The binder covers a mixed surface on an SRPBCC domain-containing protein from a Hyphomonadaceae bacterium: a short helical stretch with a proline-containing loop, neighbouring strands joined by another loop, and the charged side of a second helix. The binder is an antibody Fv, whose heavy and light chains I call HC and LC. All effects on binding described here are computed, as are the structures, and none is measured.

Target sequence, possibly one domain of the full protein: MIRIETELFISAPPEKVWDVLLDFDKYPEWNPFVFFAQGEKSKGGKLLIKVNSPDGAAKVFNFTVYLNAFEPNKFLAWAGKPLLPWLFSGVHYFRLEKAGDGTLFTHGETFSGLIANMLKKKILRDFPKGYAAMNVALAKRCSG

Starting Fv: VH: QVQLQQSGPELVKPGASVKISCKASGYTFTAHPMSWVKQRPGEGPEWIGRIDPEDGSTSSTGKFKDKATLTADKSSNTAYIHLSSLTSEDSAVYFCARWDYLYGLDYWGQGTTLTVSS VL: DIQMTQSPASLSASVGEAVTITCRLSENADKRVAWYQQKQGKSPQLLVYRAKFLAEGVPSRFSGSGSGTQFSLKINSLQPEDFGTYYCQHNYNEPLTFGGGTKLEIK

Co-folded model of the target and the binder:
């Protein structure tokens, strides 16, 4: 199992951060990593997401994911339903914790399976860059 | 205050080689891949390839795979393109351009004019 | 490779007029289309990213639009500083490719 977790303090209350995070229609304007998201905003809901490759290549990945958790103002997680989970699977999550007048924003993912293990070095090198870029862009969006 | 400062114009003979530099400032050099773009007079830009300054990995088109070698020096925040076996077809302006994951190629160097003349 | 066909190749217009430049892609690129302005002897400058969003500092008289394989750049009420060459470009996958350009001249 490979775990990546990034963290950023955002000078906005969790409710504001949540509202921006869930406004999927605006992602193409501000989000350097997840540039498209569409679907049902509830636990078990199906989403289509499109992401930039974090490795510096101009490359786009499309995923169908399902919300494992949907806790307004607190926690959001999604995961794919791969045909072969032992080959590759991942759980992507966001945690919002009230911290003073702002939010401690946690953005992470766990990866498992043969392909994840084969790509471990590349995943650990590149994926935190994409998450951090999204975190900074989210913080900027929340202040405007 | 992102700046990409390229080395000056080059006049070289056919068969020679040249190395063009692109010095970056005003941002974290290793956080953004660097692309190189060729533009001949009266023509549109043509993407050559990119380098990830973090680990030196590259990608380039087949057309340029044996013509251009891309390198980067993290200690000097400088990207380079090395062009070999020059012919008159290599005469062009060469740009470096920073890759941003939101904007694409958002900041460009001033360009380096290469003239290959017999 | 995605081919980008830009039209017209050249265009004459007067200050105060509106113009539209079009770009057709050989395949869908999920709106990952940018527009650049290039003045003679200068490097390209980003105007539009992701088909329709203006880069910082770009005047609101510029607008991008399109979906699928057809995209447009519109300039309302042309100003003297808008004359130059315009390029569309995709950044959906590698290689990145540019259109052939539209030279916009004062008339």

Numbering runs sequentially along each chain, with no antibody scheme. Binder residues carry HC or LC, and residues without a prefix belong to the target. Each mutant is one swap made on the incumbent, the best design so far, and is compared with it.

## HC Y101R

The first mutant puts Y101R into CDR-H3, and it ranks higher than the starting design. HC Tyr101 lies against Pro32, Pro54 and Gly56, hydrogen bonding to the backbones of the last two and, through its own backbone, to Asn52. Arginine keeps the bonds to Asn52 and Pro54, still touches Pro32 and Gly56, and reaches Lys129 on the second helix.

The surroundings adjust too. HC Trp99 takes over the Gly56 backbone bond, HC Arg50 eases off Gly56 and Ala57, and HC Asp52 no longer sits close to the like-charged Asp126. The gain may come from a long, flexible side chain bridging loop and helix, or from these adjustments. This mutant becomes the incumbent.

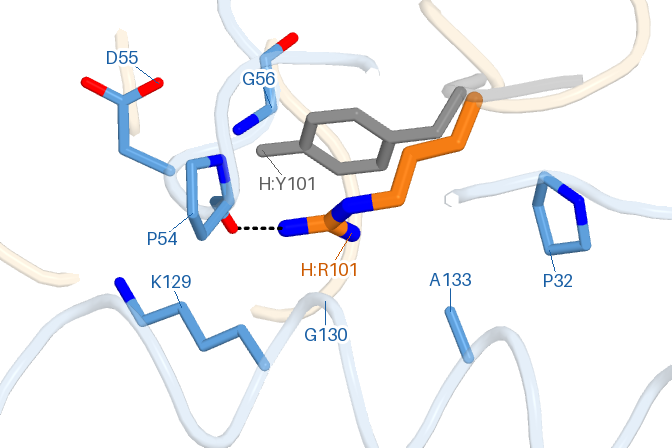
HC Y101R among target Pro32, Pro54, Gly56 and Lys129, with the old side chain gray, the new one orange and target residues blue. Here and below, any dashes link polar atoms that lie close in one sampled model; a bond that most other predictions lack is treated as absent in the text.

## HC E54S

With E54S in CDR-H2, the mutant ranks level with the incumbent. HC Glu54 only grazes Lys129 in this model, whereas serine hydrogen bonds to it. Elsewhere, LC Arg32 loses touch with Val60. A hydrogen bond to a mobile lysine often gains little over bonding to water, which may be the case here. The swap is not kept.

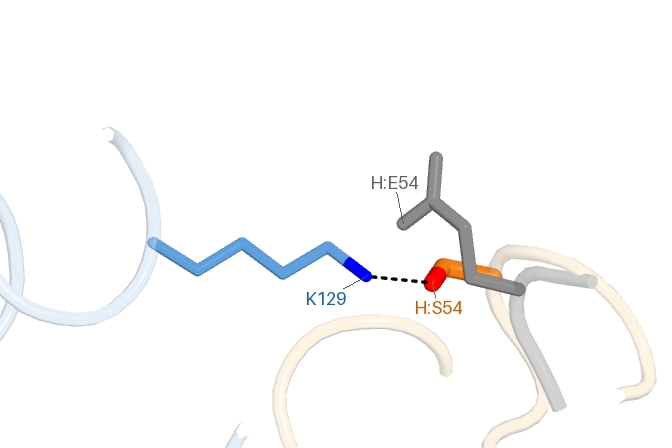
HC E54S beside target Lys129.

## LC R32Y

R32Y, in CDR-L1, is predicted to diminish binding sharply. LC Arg32 rests against Phe35 and Val60 and hydrogen bonds to Asn52, and tyrosine does all the same things. The only visible loss is the close fit of LC Asp30 against Lys50, so the contacts don't explain so large a drop. A broad, rigid ring may simply be awkward here. Arginine stays.

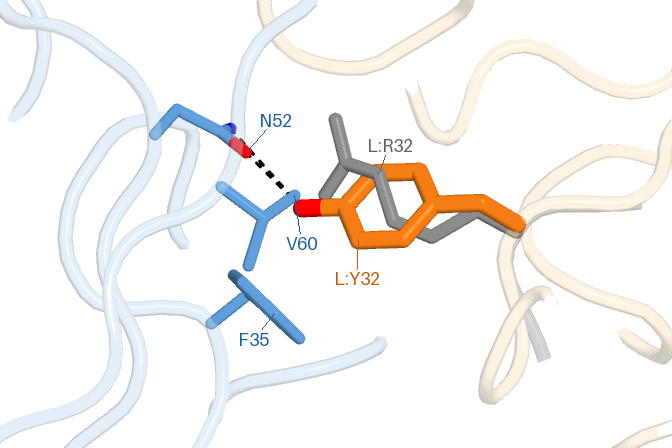
LC R32Y with target Phe35, Asn52 and Val60.

## HC L102P

Swapping L102P into CDR-H3 leaves the mutant far behind in the prediction. HC Leu102 makes a hydrophobic contact with Trp30 and Pro32. With proline the complex cannot be modelled reliably, so there are no new contacts to read. Proline has less reach, restricts the backbone and lacks an amide hydrogen, any of which could unsettle the loop that also carries HC Arg101. Leucine stays.

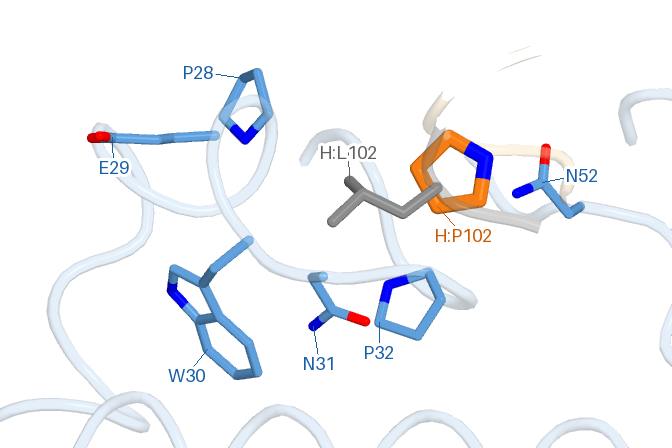
HC L102P laid onto the incumbent's pose, near target Trp30 and Pro32.

## LC F53L

The CDR-L2 swap F53L ranks much lower. LC Phe53 covers Pro28 and Glu29 on the short helix, while leucine reaches only Glu29. Nearby, LC Arg50 loses both its contact with Pro28 and its bond to the Asn31 backbone. Aromatic faces stack well against proline rings, and this one probably also helps seat the arginine, a job that hydrophobicity alone doesn't seem to do. The incumbent keeps its phenylalanine.

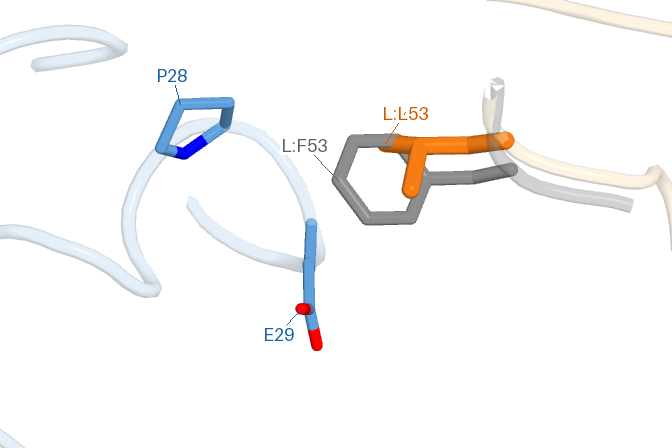
LC F53L facing target Pro28 and Glu29.

## HC D55E

D55E in CDR-H2 makes no appreciable difference to predicted binding. HC Asp55 forms a salt bridge with Arg125. Glutamate preserves it and lies more closely along the arginine, but also brings its negative charge near Asp126. These effects may cancel, or both may be minor. The incumbent stands.

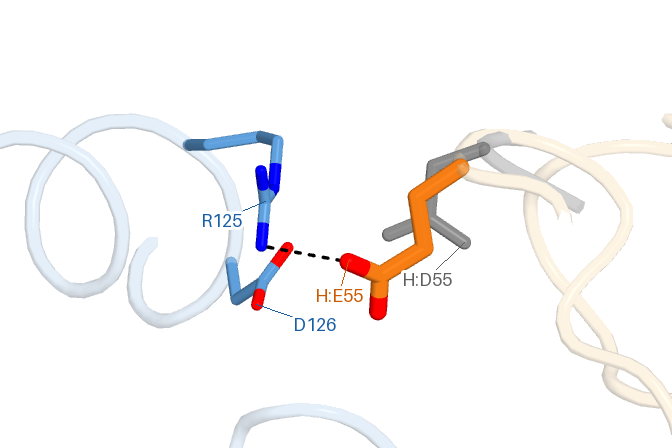
HC D55E next to target Arg125 and Asp126.

## LC R50E

Reversing a charge in CDR-L2 with R50E is predicted to diminish binding greatly. LC Arg50 leans on Pro28 and hydrogen bonds to the backbones of Pro28 and Asn31. Glutamate cannot donate to backbone carbonyls, and it merely brushes Pro28 and Phe35.

HC Leu102 and LC Tyr49 pick up contact with Glu29, while HC Arg101 leaves Lys129 and LC Arg32 leaves Val60. The lost backbone bonds are the likeliest cause, and an acid near Glu29 may add to the cost. The swap is dropped.

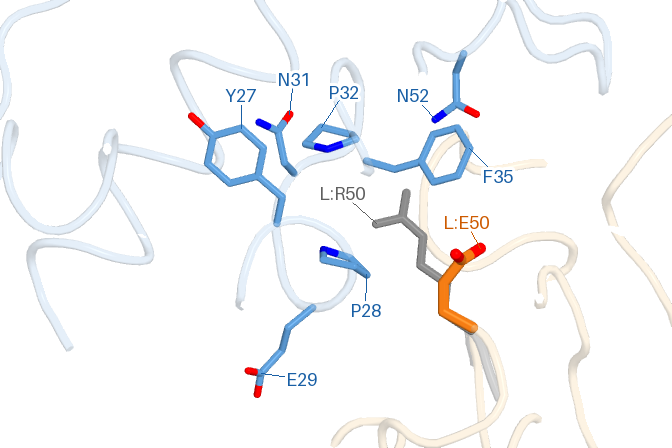
LC R50E with target Pro28, Glu29, Asn31 and Phe35.

## LC R32L

Back in CDR-L1, R32L comes out ahead in the prediction. Of the contacts LC Arg32 makes, leucine keeps the one with Phe35 and gives up both Val60 and the hydrogen bond to Asn52. Meanwhile LC Asp30 settles against Phe35, and LC Tyr49 against Glu29.

Tyrosine keeps the Asn52 bond and fares badly, so that bond is a poor guide to rank. My inference is that a compact, nonpolar side chain suits Phe35, costs less to take out of water than arginine, and leaves its neighbours room. The incumbent now carries HC Y101R and LC R32L.

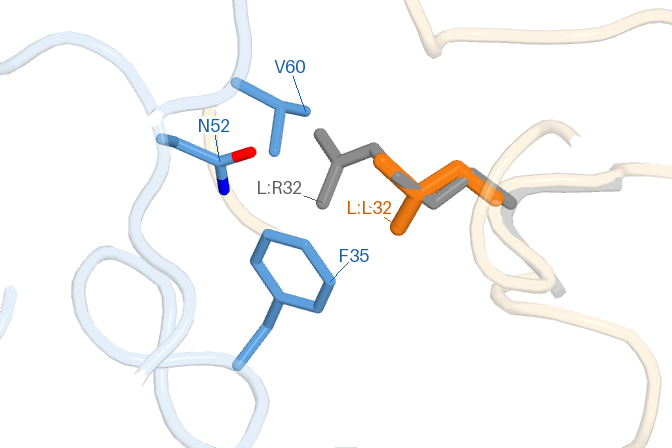
LC R32L alongside target Phe35, Asn52 and Val60.

## HC L102Y

L102Y in CDR-H3 ranks far lower than the incumbent. Locally it looks like a gain: tyrosine retains the contacts of HC Leu102 with Trp30 and Pro32, touches Glu29 and hydrogen bonds to its backbone. However, HC Arg101 pulls away from Lys129 and Gly130, which it touches in the incumbent, and HC Asp52 loses a salt bridge to Lys129.

The larger ring may be shifting the heavy chain off that helix. Together with the proline result, this suggests a site sensitive to side-chain shape, and leucine remains.

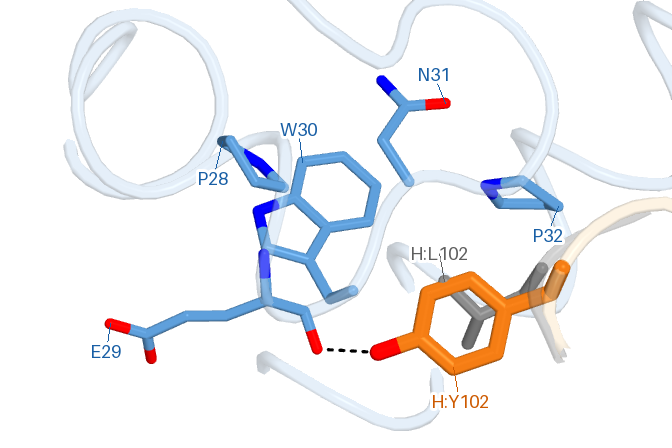
HC L102Y near target Glu29, Trp30 and Pro32.

## LC N91S

N91S, in CDR-L3, comes out even in the prediction. LC Asn91 has only marginal contact with Ala58, and so does the smaller serine. HC Arg101 loses its contact with Gly130 at no evident cost, which suggests that contact is dispensable. The swap is not adopted.

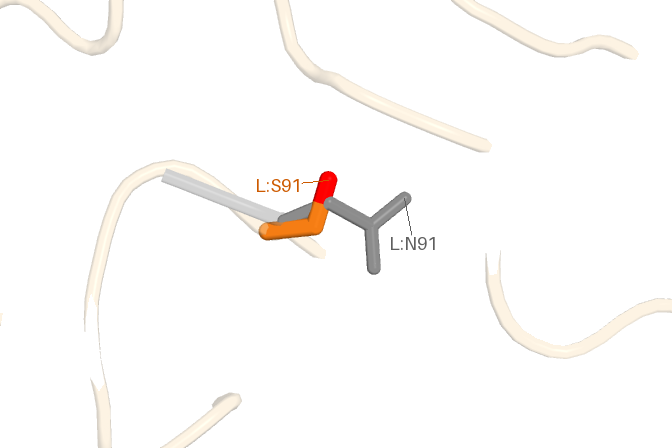
LC N91S, with no target residue close enough to be drawn.

## LC R50Q

The CDR-L2 mutant R50Q falls far behind in the prediction. Like glutamate, glutamine only skims Pro28 and Phe35, and the bonds from LC Arg50 to the Pro28 and Asn31 backbones disappear. HC Leu102 gains contact with Glu29, and HC Arg101 loses Gly130.

Glutamine is neutral, so charge repulsion cannot account for both results. It can donate hydrogen bonds but is shorter, which points to arginine's reach and guanidinium group as what matters. LC Arg50 is retained.

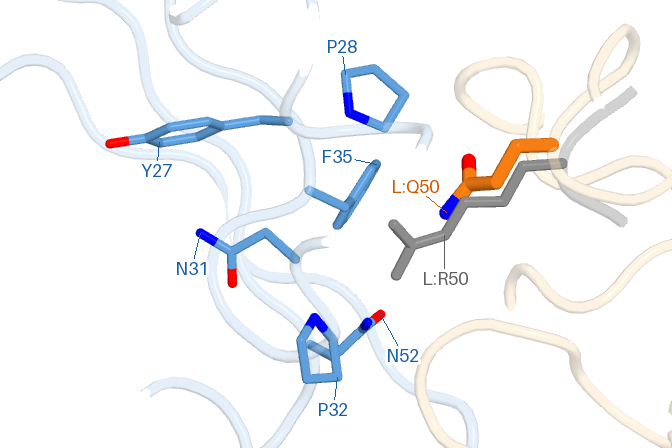
LC R50Q with target Pro28, Asn31 and Phe35.

## HC W99F

Predicted binding is about unchanged by W99F in CDR-H3. HC Trp99 sits against Ala58 and hydrogen bonds to the Gly56 backbone. Phenylalanine has no donor for that bond, but lies against both Gly56 and Ala58. Either aromatic ring seems able to cover this loop.

The salt bridge from HC Asp52 to Lys129 also goes, so its loss alone is unlikely to explain the HC L102Y result. Tryptophan stays.

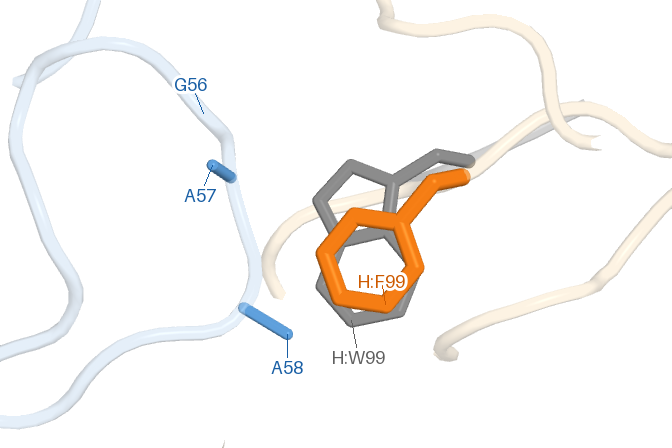
HC W99F against target Gly56, Ala57 and Ala58.

## HC R101E

R101E in CDR-H3 is predicted to diminish binding severely. HC Arg101 touches Pro32, Lys129 and Gly130 and hydrogen bonds to Asn52 and the Pro54 backbone. The glutamate mutant yields no trustworthy arrangement of the complex, so any explanation is tentative.

Tyrosine and arginine are both long and can donate a hydrogen bond, whereas glutamate is shorter and cannot. It would also add an acid to a heavy-chain surface already rich in them. Arginine stays in the incumbent.

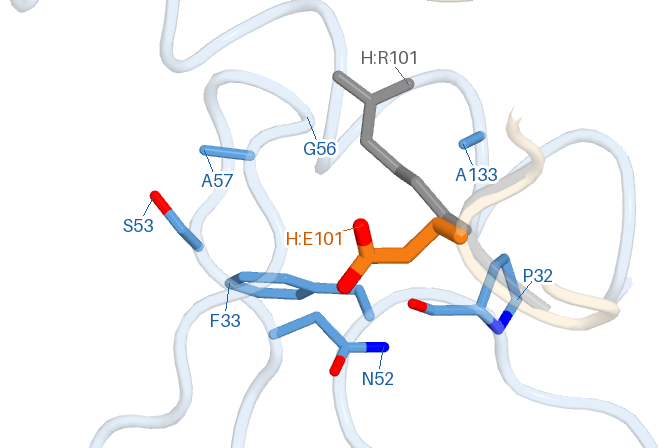
HC R101E laid onto the incumbent's pose, near target Pro32, Asn52 and Gly56.

## LC N93Q

The mutant with N93Q in CDR-L3 ranks about the same. LC Asn93 is at the fringe of Ala58, and glutamine, the same amide on a longer arm, engages it no further. No other contacts change, and the swap is left out.

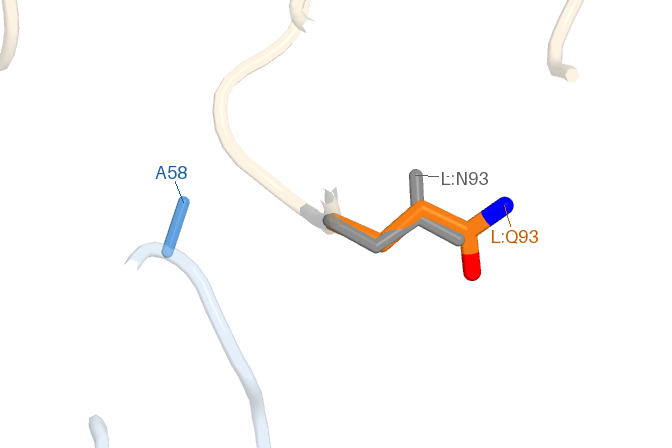
LC N93Q near target Ala58.

## HC E54D

Shortening a CDR-H2 acid with E54D neither boosts nor diminishes predicted binding. In the current incumbent, HC Glu54 forms a salt bridge with Lys129 but sits near Asp126. Aspartate keeps the bridge and avoids the like charge, while HC Asp52 loses its own bridge to Lys129. As with serine earlier, the polar contacts seem to reshuffle without net gain. Glutamate remains.

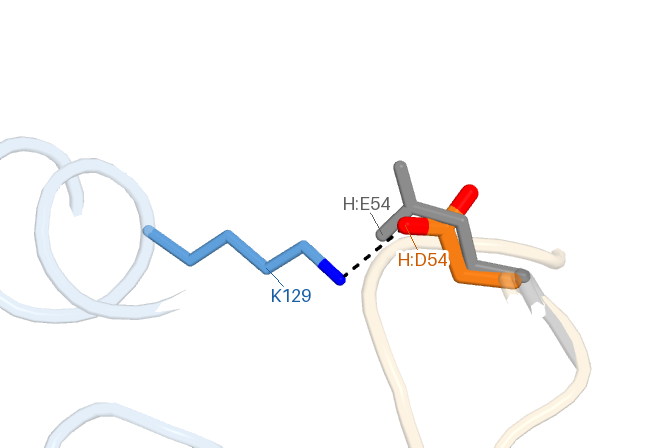
HC E54D beside target Lys129.

## HC D55E with LC Leu32 present

D55E in CDR-H2, now made on the incumbent carrying LC R32L, again ties in the prediction. Glutamate keeps the salt bridge that HC Asp55 makes with Arg125 and adds close contact with it, this time without approaching Asp126. LC Tyr49 loses its snug fit against Glu29. Either acid appears to serve Arg125, and aspartate stays.

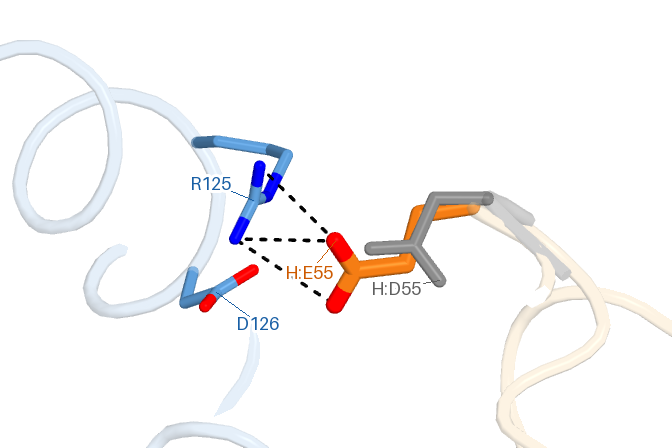
HC D55E with target Arg125 and Asp126.

## LC N91V

N91V in CDR-L3 ranks alongside the incumbent. Valine, like LC Asn91, scarcely reaches Ala58, and HC Arg101 again leaves Gly130 without apparent penalty. Asparagine, serine and valine all fare alike, probably because this position is too far from the target for polarity to matter. The swap is not kept.

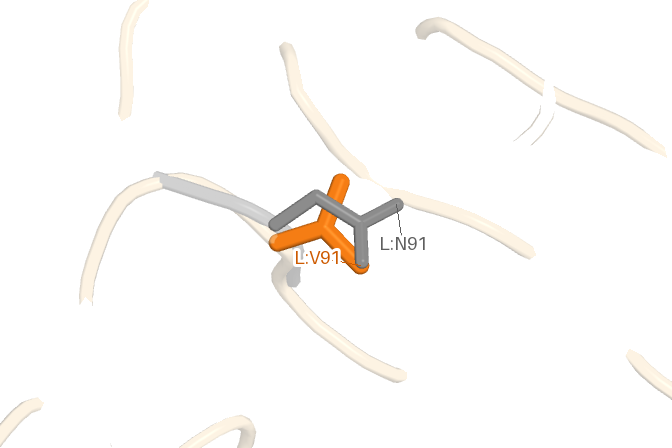
LC N91V, with no target residue near enough to show.

## The resulting design

The best design overall carries HC Y101R and LC R32L. It ranks far higher than the starting Fv, and its interface is modelled with confidence.

Final Fv: VH: QVQLQQSGPELVKPGASVKISCKASGYTFTAHPMSWVKQRPGEGPEWIGRIDPEDGSTSSTGKFKDKATLTADKSSNTAYIHLSSLTSEDSAVYFCARWDRLYGLDYWGQGTTLTVSS VL: DIQMTQSPASLSASVGEAVTITCRLSENADKLVAWYQQKQGKSPQLLVYRAKFLAEGVPSRFSGSGSGTQFSLKINSLQPEDFGTYYCQHNYNEPLTFGGGTKLEIK

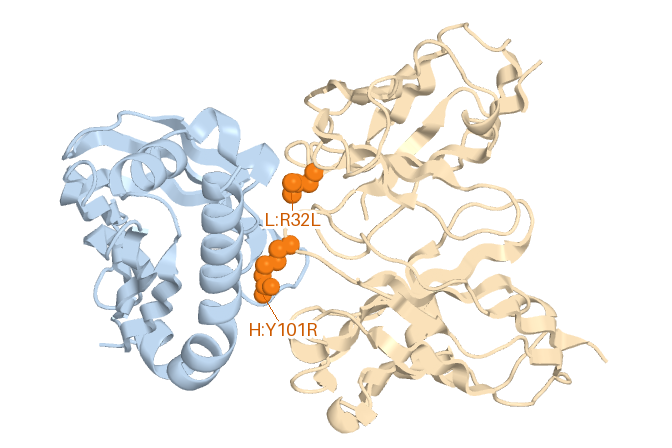
The whole final complex, with the target pale blue, the binder pale orange and the side chains that differ from the start as orange spheres.

The predictions favor a binder that grips the stretch from Pro28 to Pro32 closely. That means arginine at LC 50 to reach the backbone carbonyls, an aromatic ring at LC 53 over Pro28, and leucine at HC 102 against Trp30 and Pro32. At HC 101 they favor a long hydrogen-bond donor that reaches the Pro54 backbone, with arginine ahead of tyrosine. At LC 32 they favor a compact hydrophobic side chain against Phe35.

The rest is more forgiving. HC 99 takes either tryptophan or phenylalanine, HC 55 takes either acid opposite Arg125, and the swaps tried at HC 54, LC 91 and LC 93 change little.

The predictions argue against glutamate or glutamine at LC 50, leucine at LC 53, glutamate at HC 101, proline at HC 102, and tyrosine at either HC 102 or LC 32. On this surface, a side chain that fits without disturbing its neighbours appears to be worth more than an extra hydrogen bond.